# Designing a minibinder for a MarR family regulator

The target is a MarR family transcriptional regulator from Burkholderiaceae.

Target sequence: MNDGSNVSSKVGVVPSLGYFLSTARNVLAARMDRAVAPLGLTSSQIGVILLLWYERARTPNEMSRVLSYDTGSMTRMLDRLERKGFLLRQRSQADRRVVELVLTPLGRDAAQQLPAAIAAVMDDQLRGFSAEEVTTLVHLLQRFIANDAETGAVCTGGECPGGAADGSSGKDSNDSNTGND

Starting binder sequence: DLPDKLMKAFFDLLKEGGSPEEIARKFQEEAEKFVKDGYSPEEVKRYSLYFQIFFLLFFFKSQ

This is the structural model for those sequences.
Amino acid sequence: MNDGSNVSSKVGVVPSLGYFLSTARNVLAARMDRAVAPLGLTSSQIGVILLLWYERARTPNEMSRVLSYDTGSMTRMLDRLERKGFLLRQRSQADRRVVELVLTPLGRDAAQQLPAAIAAVMDDQLRGFSAEEVTTLVHLLQRFIANDAETGAVCTGGECPGGAADGSSGKDSNDSNTGND
Amino acid sequence: DLPDKLMKAFFDLLKEGGSPEEIARKFQEEAEKFVKDGYSPEEVKRYSLYFQIFFLLFFFKSQ
């Protein structure tokens, strides 16, 4: 429970930790919305594009799980992206019962621009912060999230390590930090 | 294109899974390899922190 007993703001708002966390996320989302609008995207759609571009999720169910969207909301988002021409649904070659998502050329062009766009937004939003302050901010957020082990787990590619071991094994090259495209 | 290369490296680590602290440590180690390859240490650190903040605010809204 966020402590609402923080010292009263000099401008008449009594901020709590929960208010600041929610507001920070919303501010970043609004900045990202403006930055990606010229690409035809919204900030909520960035995750889908990047997961497809880096091949870390391929199906609607994987997207819902990684991005924490219910299936109805994900379906509507994917419909909008398909209607805008950023992605297509197609049957998997490995299993025709499975529908996979594929970026179109327009989607790939947008994806290529997202890392620099994100970096530019962050550079502007963090202007005036020292490198030490940014490092501390990241560490404090990580610690806050890690205090709930189930929520703190990060899940991509259909694998979810939420307290369970990622089983194992594909190949012997365990240093897959440089995966093939 | 350093932002793209770092973001790809971050997504590769997300596939492996783990706690946010484990992922951050491994990403810092992976990012240091870019410095050895001649990228600016300051830019590598800056972009890596930026992408970590971005994911913390956009990917950690689930249970």

Every structure and every effect on binding described here comes from computer prediction, not from measurement.

1. What happens with Y to R at position 50, in the binder's third helix? Result: Predicted binding is essentially unchanged. Y50 lies against the target's A119, M122, D123 and L126 and hydrogen-bonds to D123. Arginine gives up A119, but its long stem still covers M122 and L126 while its charged tip forms a salt bridge with D123. Both side chains offer a greasy body and a polar end, which may make them interchangeable here. The starting design remains the reference.

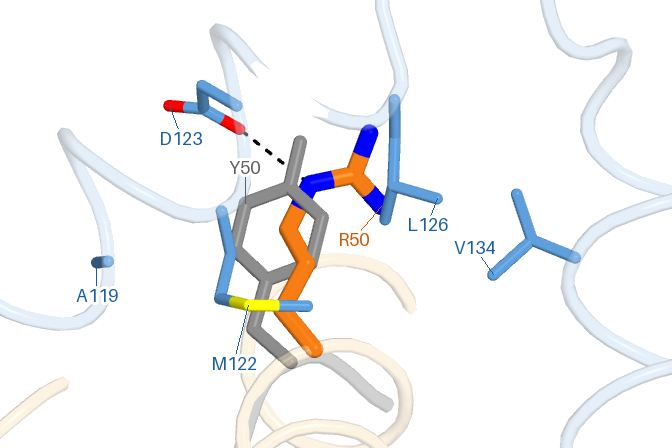
Y to R at position 50 beside target A119, M122, D123 and L126, with the old side chain gray, the new one orange and target residues blue. The close-ups each come from a single predicted structure, whose polar contacts are dashed; a bond that most other predictions lack is treated as absent in the text.

2. How does the binder respond to R to G at position 46 with F to L at position 54? Result: The modelled interface deteriorates sharply. Glycine erases the salt bridge from binder R46 to target D123, and is also a poor helix former. Binder F54 reaches the target's M32, I46 and I118, whereas leucine reaches only I118. Either loss could be costly, and this candidate cannot separate them. Neither swap is kept.

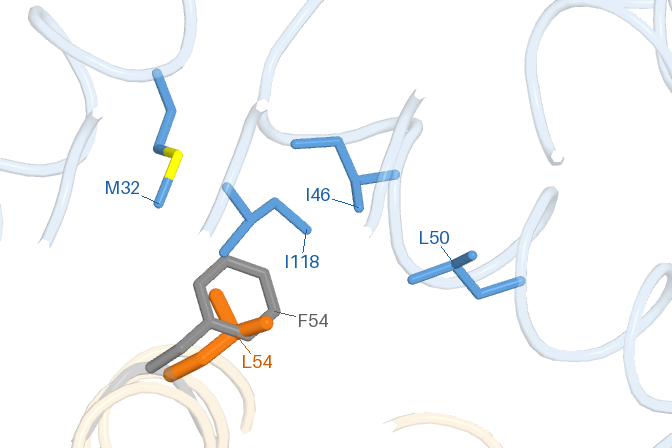
F to L at position 54, with target M32, I46, L50 and I118.

3. What about F to W at position 11, in the first helix, with Y to V at position 50? Result: Predicted affinity is much lower, and the reference stays. Tryptophan retains the phenylalanine's contacts with target L50, L51, Y54 and R56. Valine still touches target A119 and M122, but loses L126 and the hydrogen bond to D123. The binder also shifts on the target. The short, nonpolar valine is a plausible cause, though the bulkier tryptophan could contribute.

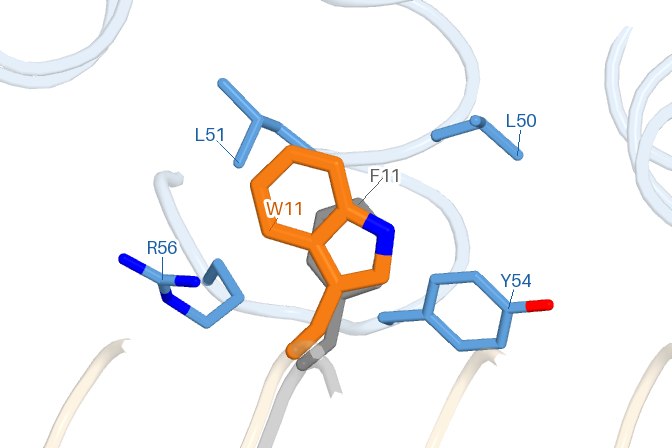
F to W at position 11, with target L50, L51, Y54 and R56.

4. What comes of L to I at position 14 and E to K at position 30? Result: Predicted affinity holds about steady. Binder L14, in the first helix, rests on target T156 and makes a backbone hydrogen bond to it, while isoleucine finds no lasting partner. Position 30, in the second helix, has no consistent target contact with either charge. The T156 contact therefore seems dispensable. The reference is unchanged.

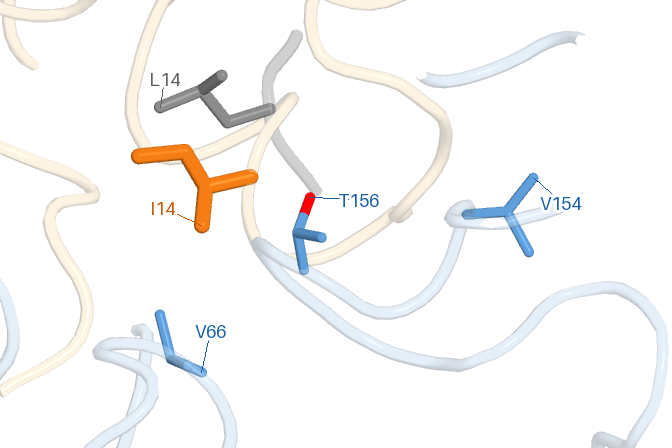
L to I at position 14, with target V66, V154 and T156.

5. What does L to N at position 57, in the third helix, do? Result: Predicted binding is weaker. Binder L57 sits against target L28, and its backbone hydrogen-bonds to target R25. Asparagine only grazes R25, and the neighbouring binder F58 loses its hold on target L28 and A29. A polar amide probably makes a poor partner for this hydrophobic patch, so leucine stays.

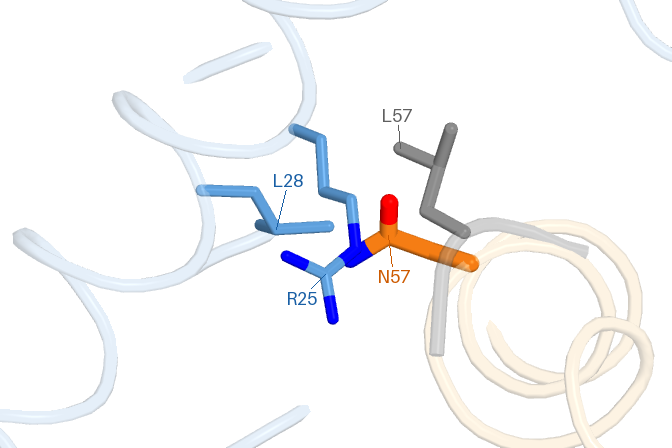
L to N at position 57, with target R25 and L28.

6. How does P to L at position 3, at the start of the first helix, fare? Result: The modelled interface improves. Proline touches only target P115, whereas leucine extends across P115, A116 and A119. Next door, binder D4 now also leans on target Y54. Alanines leave exposed nonpolar surface that a longer side chain can cover, which likely explains the gain. This candidate becomes the reference.

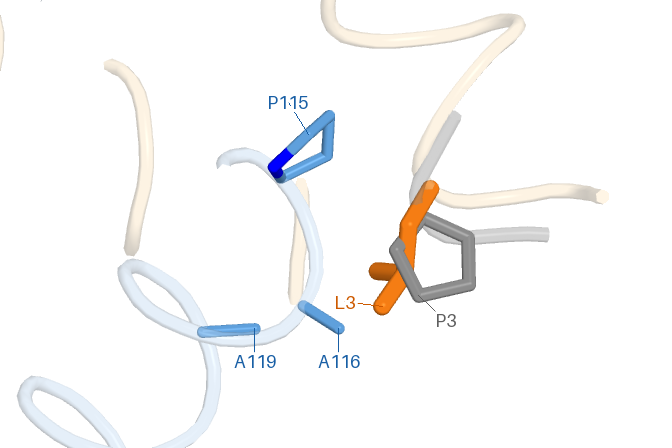
P to L at position 3, with target P115, A116 and A119.

7. What follows from M to A at position 7 and Y to F at position 50? Result: Predicted affinity decreases. In the first helix, binder M7 spans the target's L50, Y54 and P115, and alanine falls short of L50. Phenylalanine at position 50 still lies against target M122, D123 and L126, but lacks the hydroxyl that bonds to D123. Thinner packing and an acid deprived of a partner could both matter. Both swaps are dropped.

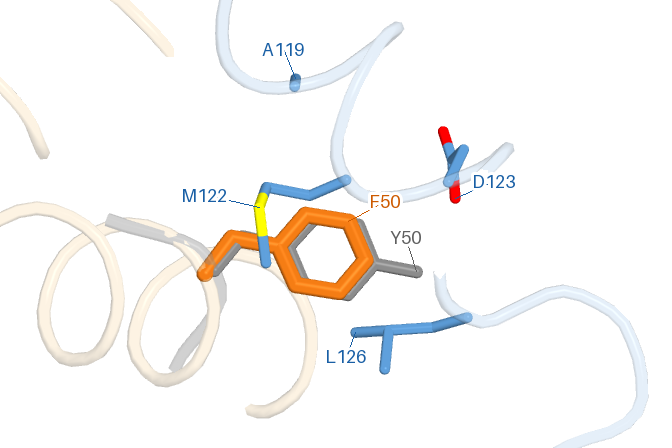
Y to F at position 50, with target A119, M122, D123 and L126.

8. What is the effect of L to V at position 49 with F to Y at position 58, both in the third helix? Result: Predicted binding is reduced, so the reference stands. Valine keeps target V134 and V138 but loses T135. Tyrosine gains hydrogen bonds to target S43 and the backbone of S43 and S44, yet gives up the phenylalanine's contacts with L28 and M32. The binder moves, and its L57 also leaves target L28. The new polar bonds apparently fail to repay the lost packing, though the blame cannot be assigned to one swap.

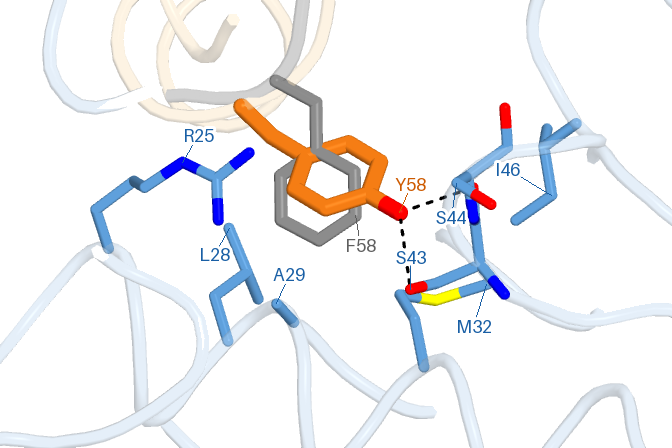
F to Y at position 58, with target L28, A29, M32, S43 and S44.

9. What happens when Y to R at position 50 is paired with F to L at position 58? Result: Predicted binding is stronger. Arginine again forms a salt bridge with target D123, and binder Y47 now hydrogen-bonds to that acid too. Leucine at 58 keeps target L28 and A29, trading M32 and S43 for R25. Arginine alone made little difference in candidate 1, which points to the leucine or the combination, but leucine is not tested alone. Both swaps enter the reference.

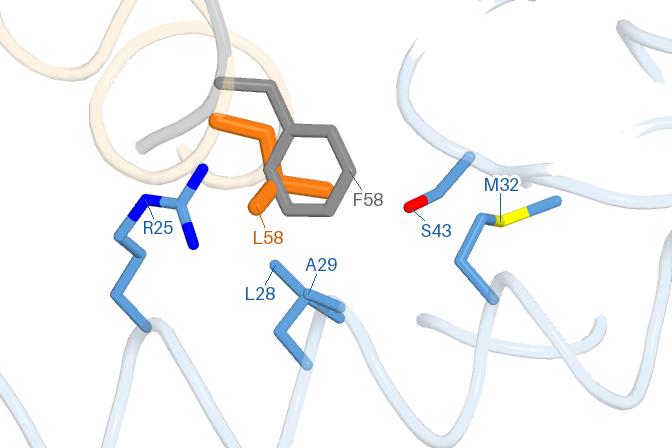
F to L at position 58, with target R25, L28, A29, M32 and S43.

10. How do F to M at position 11 and I to V at position 53 fare together? Result: Predicted affinity stays about the same. Methionine retains target L50, L51 and Y54 but loses G47. In the third helix, valine retains target M122 and L137 but loses V138, which binder L56 now touches. Both positions remain hydrophobic and keep their main partners, which may be why the trimming is tolerated. Neither swap is carried forward.

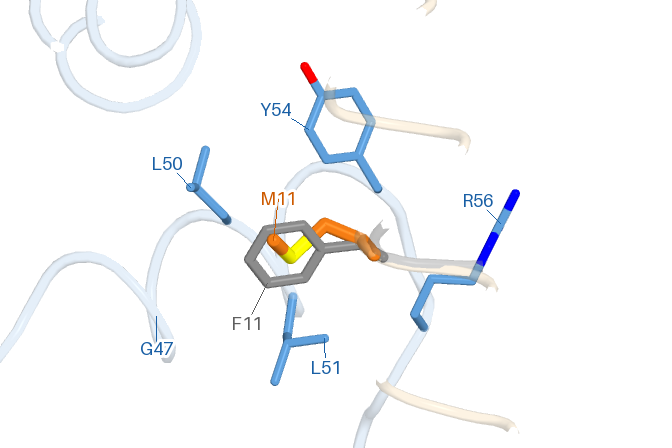
F to M at position 11, with target G47, L50, L51 and Y54.

11. What about K to R at position 8 with D to N at position 12, both in the first helix? Result: The modelled interface neither improves nor deteriorates appreciably. Arginine rests on target Y54 as lysine does, and the close approach of like charges with target R56 disappears. Meanwhile, binder D12's salt bridge to R56 becomes a hydrogen bond from asparagine. These effects may cancel, or both may be minor. The reference stays.

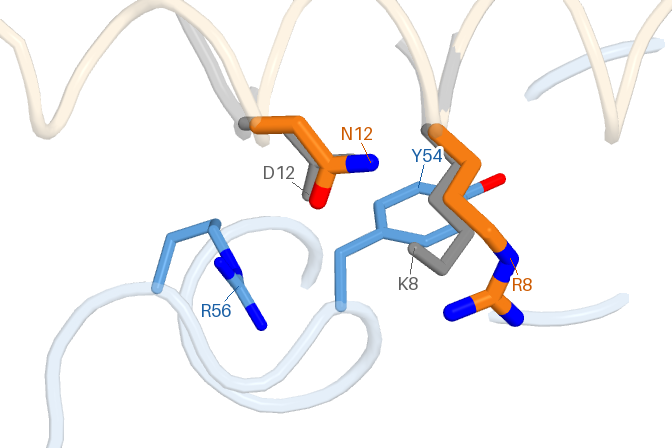
K to R at position 8 and D to N at position 12, with target Y54 and R56.

12. What does P to A at position 20, in the second helix, bring? Result: Predicted binding is effectively unchanged. Proline sits against target I145, which alanine only brushes. The binder settles into a different position, and its F60 picks up target V154. That may offset the loss, or the proline contact may contribute little. Proline is retained.

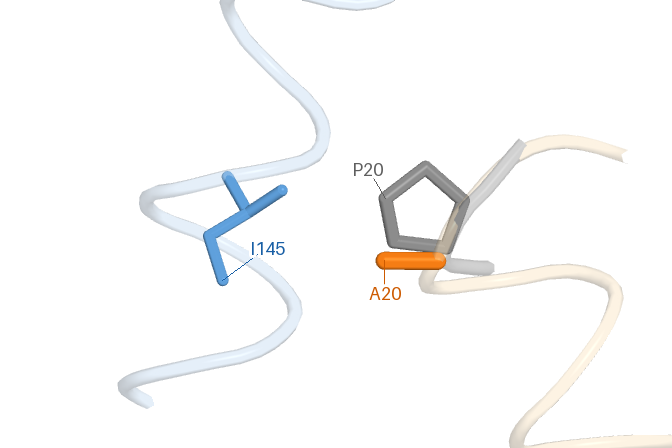
P to A at position 20, with target I145.

13. What does K to R at position 8 do by itself? Result: There is no clear change in predicted affinity. Arginine again lies on target Y54 without the lysine's close approach to R56, while binder M7 loses touch with target L50. Either long, basic side chain seems able to cover the tyrosine ring, and the reference keeps lysine.

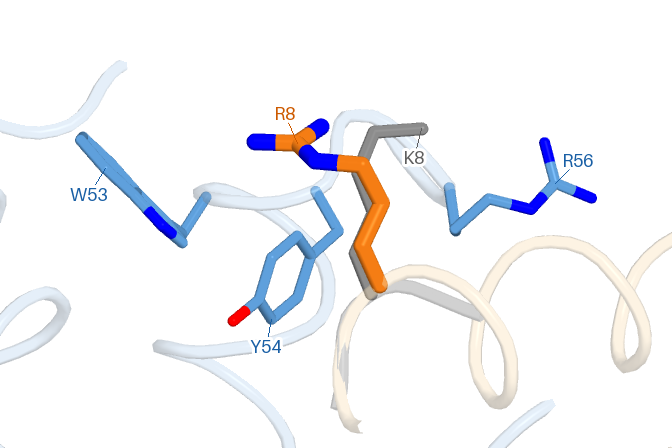
K to R at position 8, with target W53, Y54 and R56.

14. How does the binder take D to Y at position 12? Result: Predicted binding remains about level. The salt bridge to target R56 gives way to tyrosine resting against that arginine, and binder K8 no longer sits close to its positive charge. Since aspartate, asparagine and tyrosine all give similar outcomes, the salt bridge appears optional. The swap is not adopted.

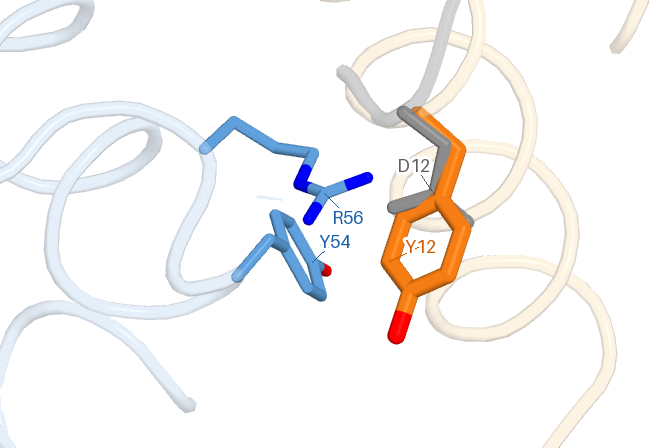
D to Y at position 12, with target Y54 and R56.

15. What is the effect of F to M at position 11 alone? Result: Predicted affinity is much as before. As in candidate 10, methionine covers target L50, L51 and Y54 and gives up G47, while binder D12 gains packing against target R56. This site seems to accept a flexible hydrophobic chain as readily as the phenyl ring. The reference keeps phenylalanine.

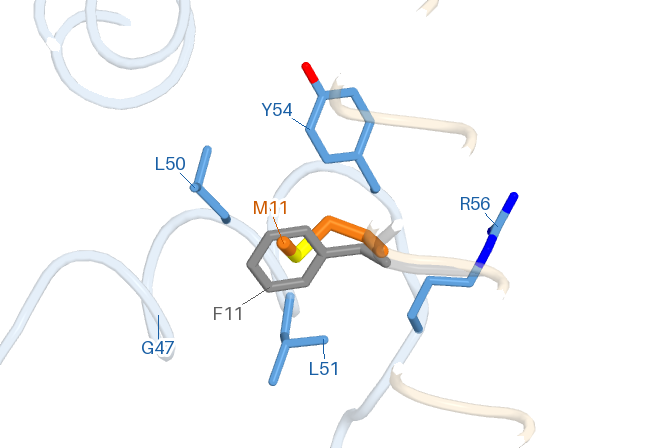
F to M at position 11, with target G47, L50, L51 and Y54.

16. What comes of A to V at position 24, in the second helix, and K to P at position 61, near the end of the third? Result: Predicted affinity increases. Position 24 only skims target Q142 before and after. Lysine at 61 has no lasting target contact, and proline merely grazes target R25. Elsewhere, binder Q28 replaces binder Q52 as the hydrogen-bond partner of Q142, binder I53 gains target L126, and binder F59 loses target L67. These contacts do not readily explain the gain or single out either swap. Both join the reference.

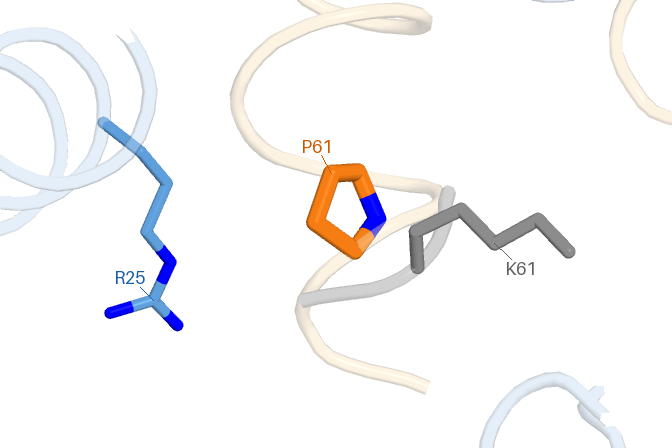
K to P at position 61 near target R25, with the old binder laid onto the new pose.

17. What follows from K to Q at position 45 and L to S at position 57? Result: The modelled interface deteriorates. Binder position 45 makes only glancing contact with target T135 either way. Serine at 57 replaces leucine's packing on target L28 with faint contact to R25 and L28. Together with the asparagine in candidate 5, this suggests that a small polar residue at 57 is the problem. Neither swap is kept.

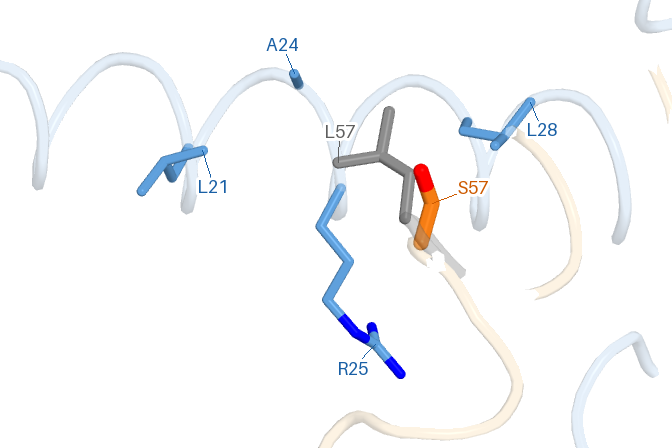
L to S at position 57, with target L21, A24, R25 and L28.

18. What happens with K to R at position 8 and F to N at position 59? Result: Predicted binding is weaker, and the reference stays. Arginine keeps the lysine's contact with target Y54 and, this time, its proximity to R56. In the third helix, binder F59 lies over target G47, where the absence of a side chain leaves room for a ring. Asparagine makes no lasting contact, and binder L14 also loses target V66. Because the position 8 swap was neutral in an earlier reference, losing the ring is the likelier cause.

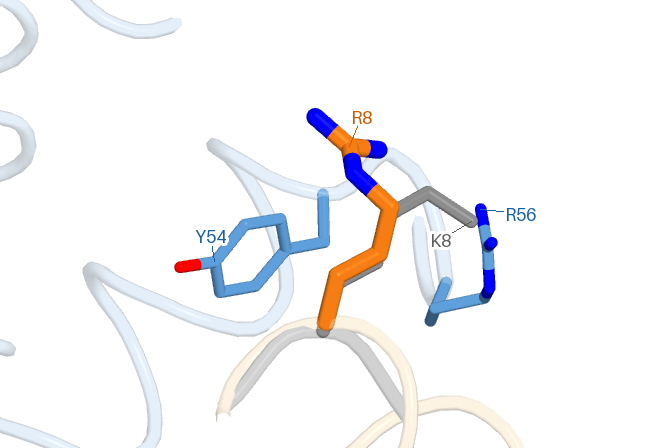
K to R at position 8, with target Y54 and R56.

The best design is candidate 16, which carries P to L at position 3, A to V at position 24, Y to R at position 50, F to L at position 58 and K to P at position 61. Its predicted binding is far stronger than the starting design's, and its interface is modelled with confidence.

Final binder sequence: DLLDKLMKAFFDLLKEGGSPEEIVRKFQEEAEKFVKDGYSPEEVKRYSLRFQIFFLLLFFPSQ

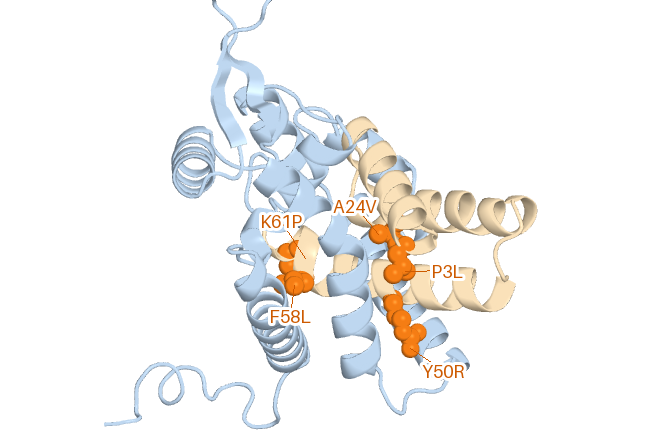
The whole final complex, with the target pale blue, the binder pale orange and side chains that differ from the start shown as orange spheres.

The predictions favor a largely hydrophobic interface carried by the binder's first and third helices. In the first, they favor leucine at position 3 over target P115, A116 and A119, with methionine at 7 and phenylalanine or methionine at 11 against target L50 and Y54. Positions 8 and 12 tolerate the alternatives tried.

In the third helix, the favored design has leucine at 49, isoleucine at 53 (valine is tolerated) and phenylalanine at 54, covering target residues that include V134, V138, M122 and I118. Leucines at 57 and 58 meet target L28, and phenylalanine at 59 covers target G47. The main polar anchor appears to be target D123, served by binder R46, Y47 and a long side chain with a polar tip at 50, either arginine or tyrosine. Valine at 24 and proline at 61 are favored as a pair, for unclear reasons.

The clearest thing to avoid is a small polar residue at 57, and probably at 59. The predictions also disfavor candidates that shrink positions 7, 46, 49 or 54, put valine or phenylalanine at 50, tryptophan at 11 or tyrosine at 58, although each of those warnings comes from paired swaps.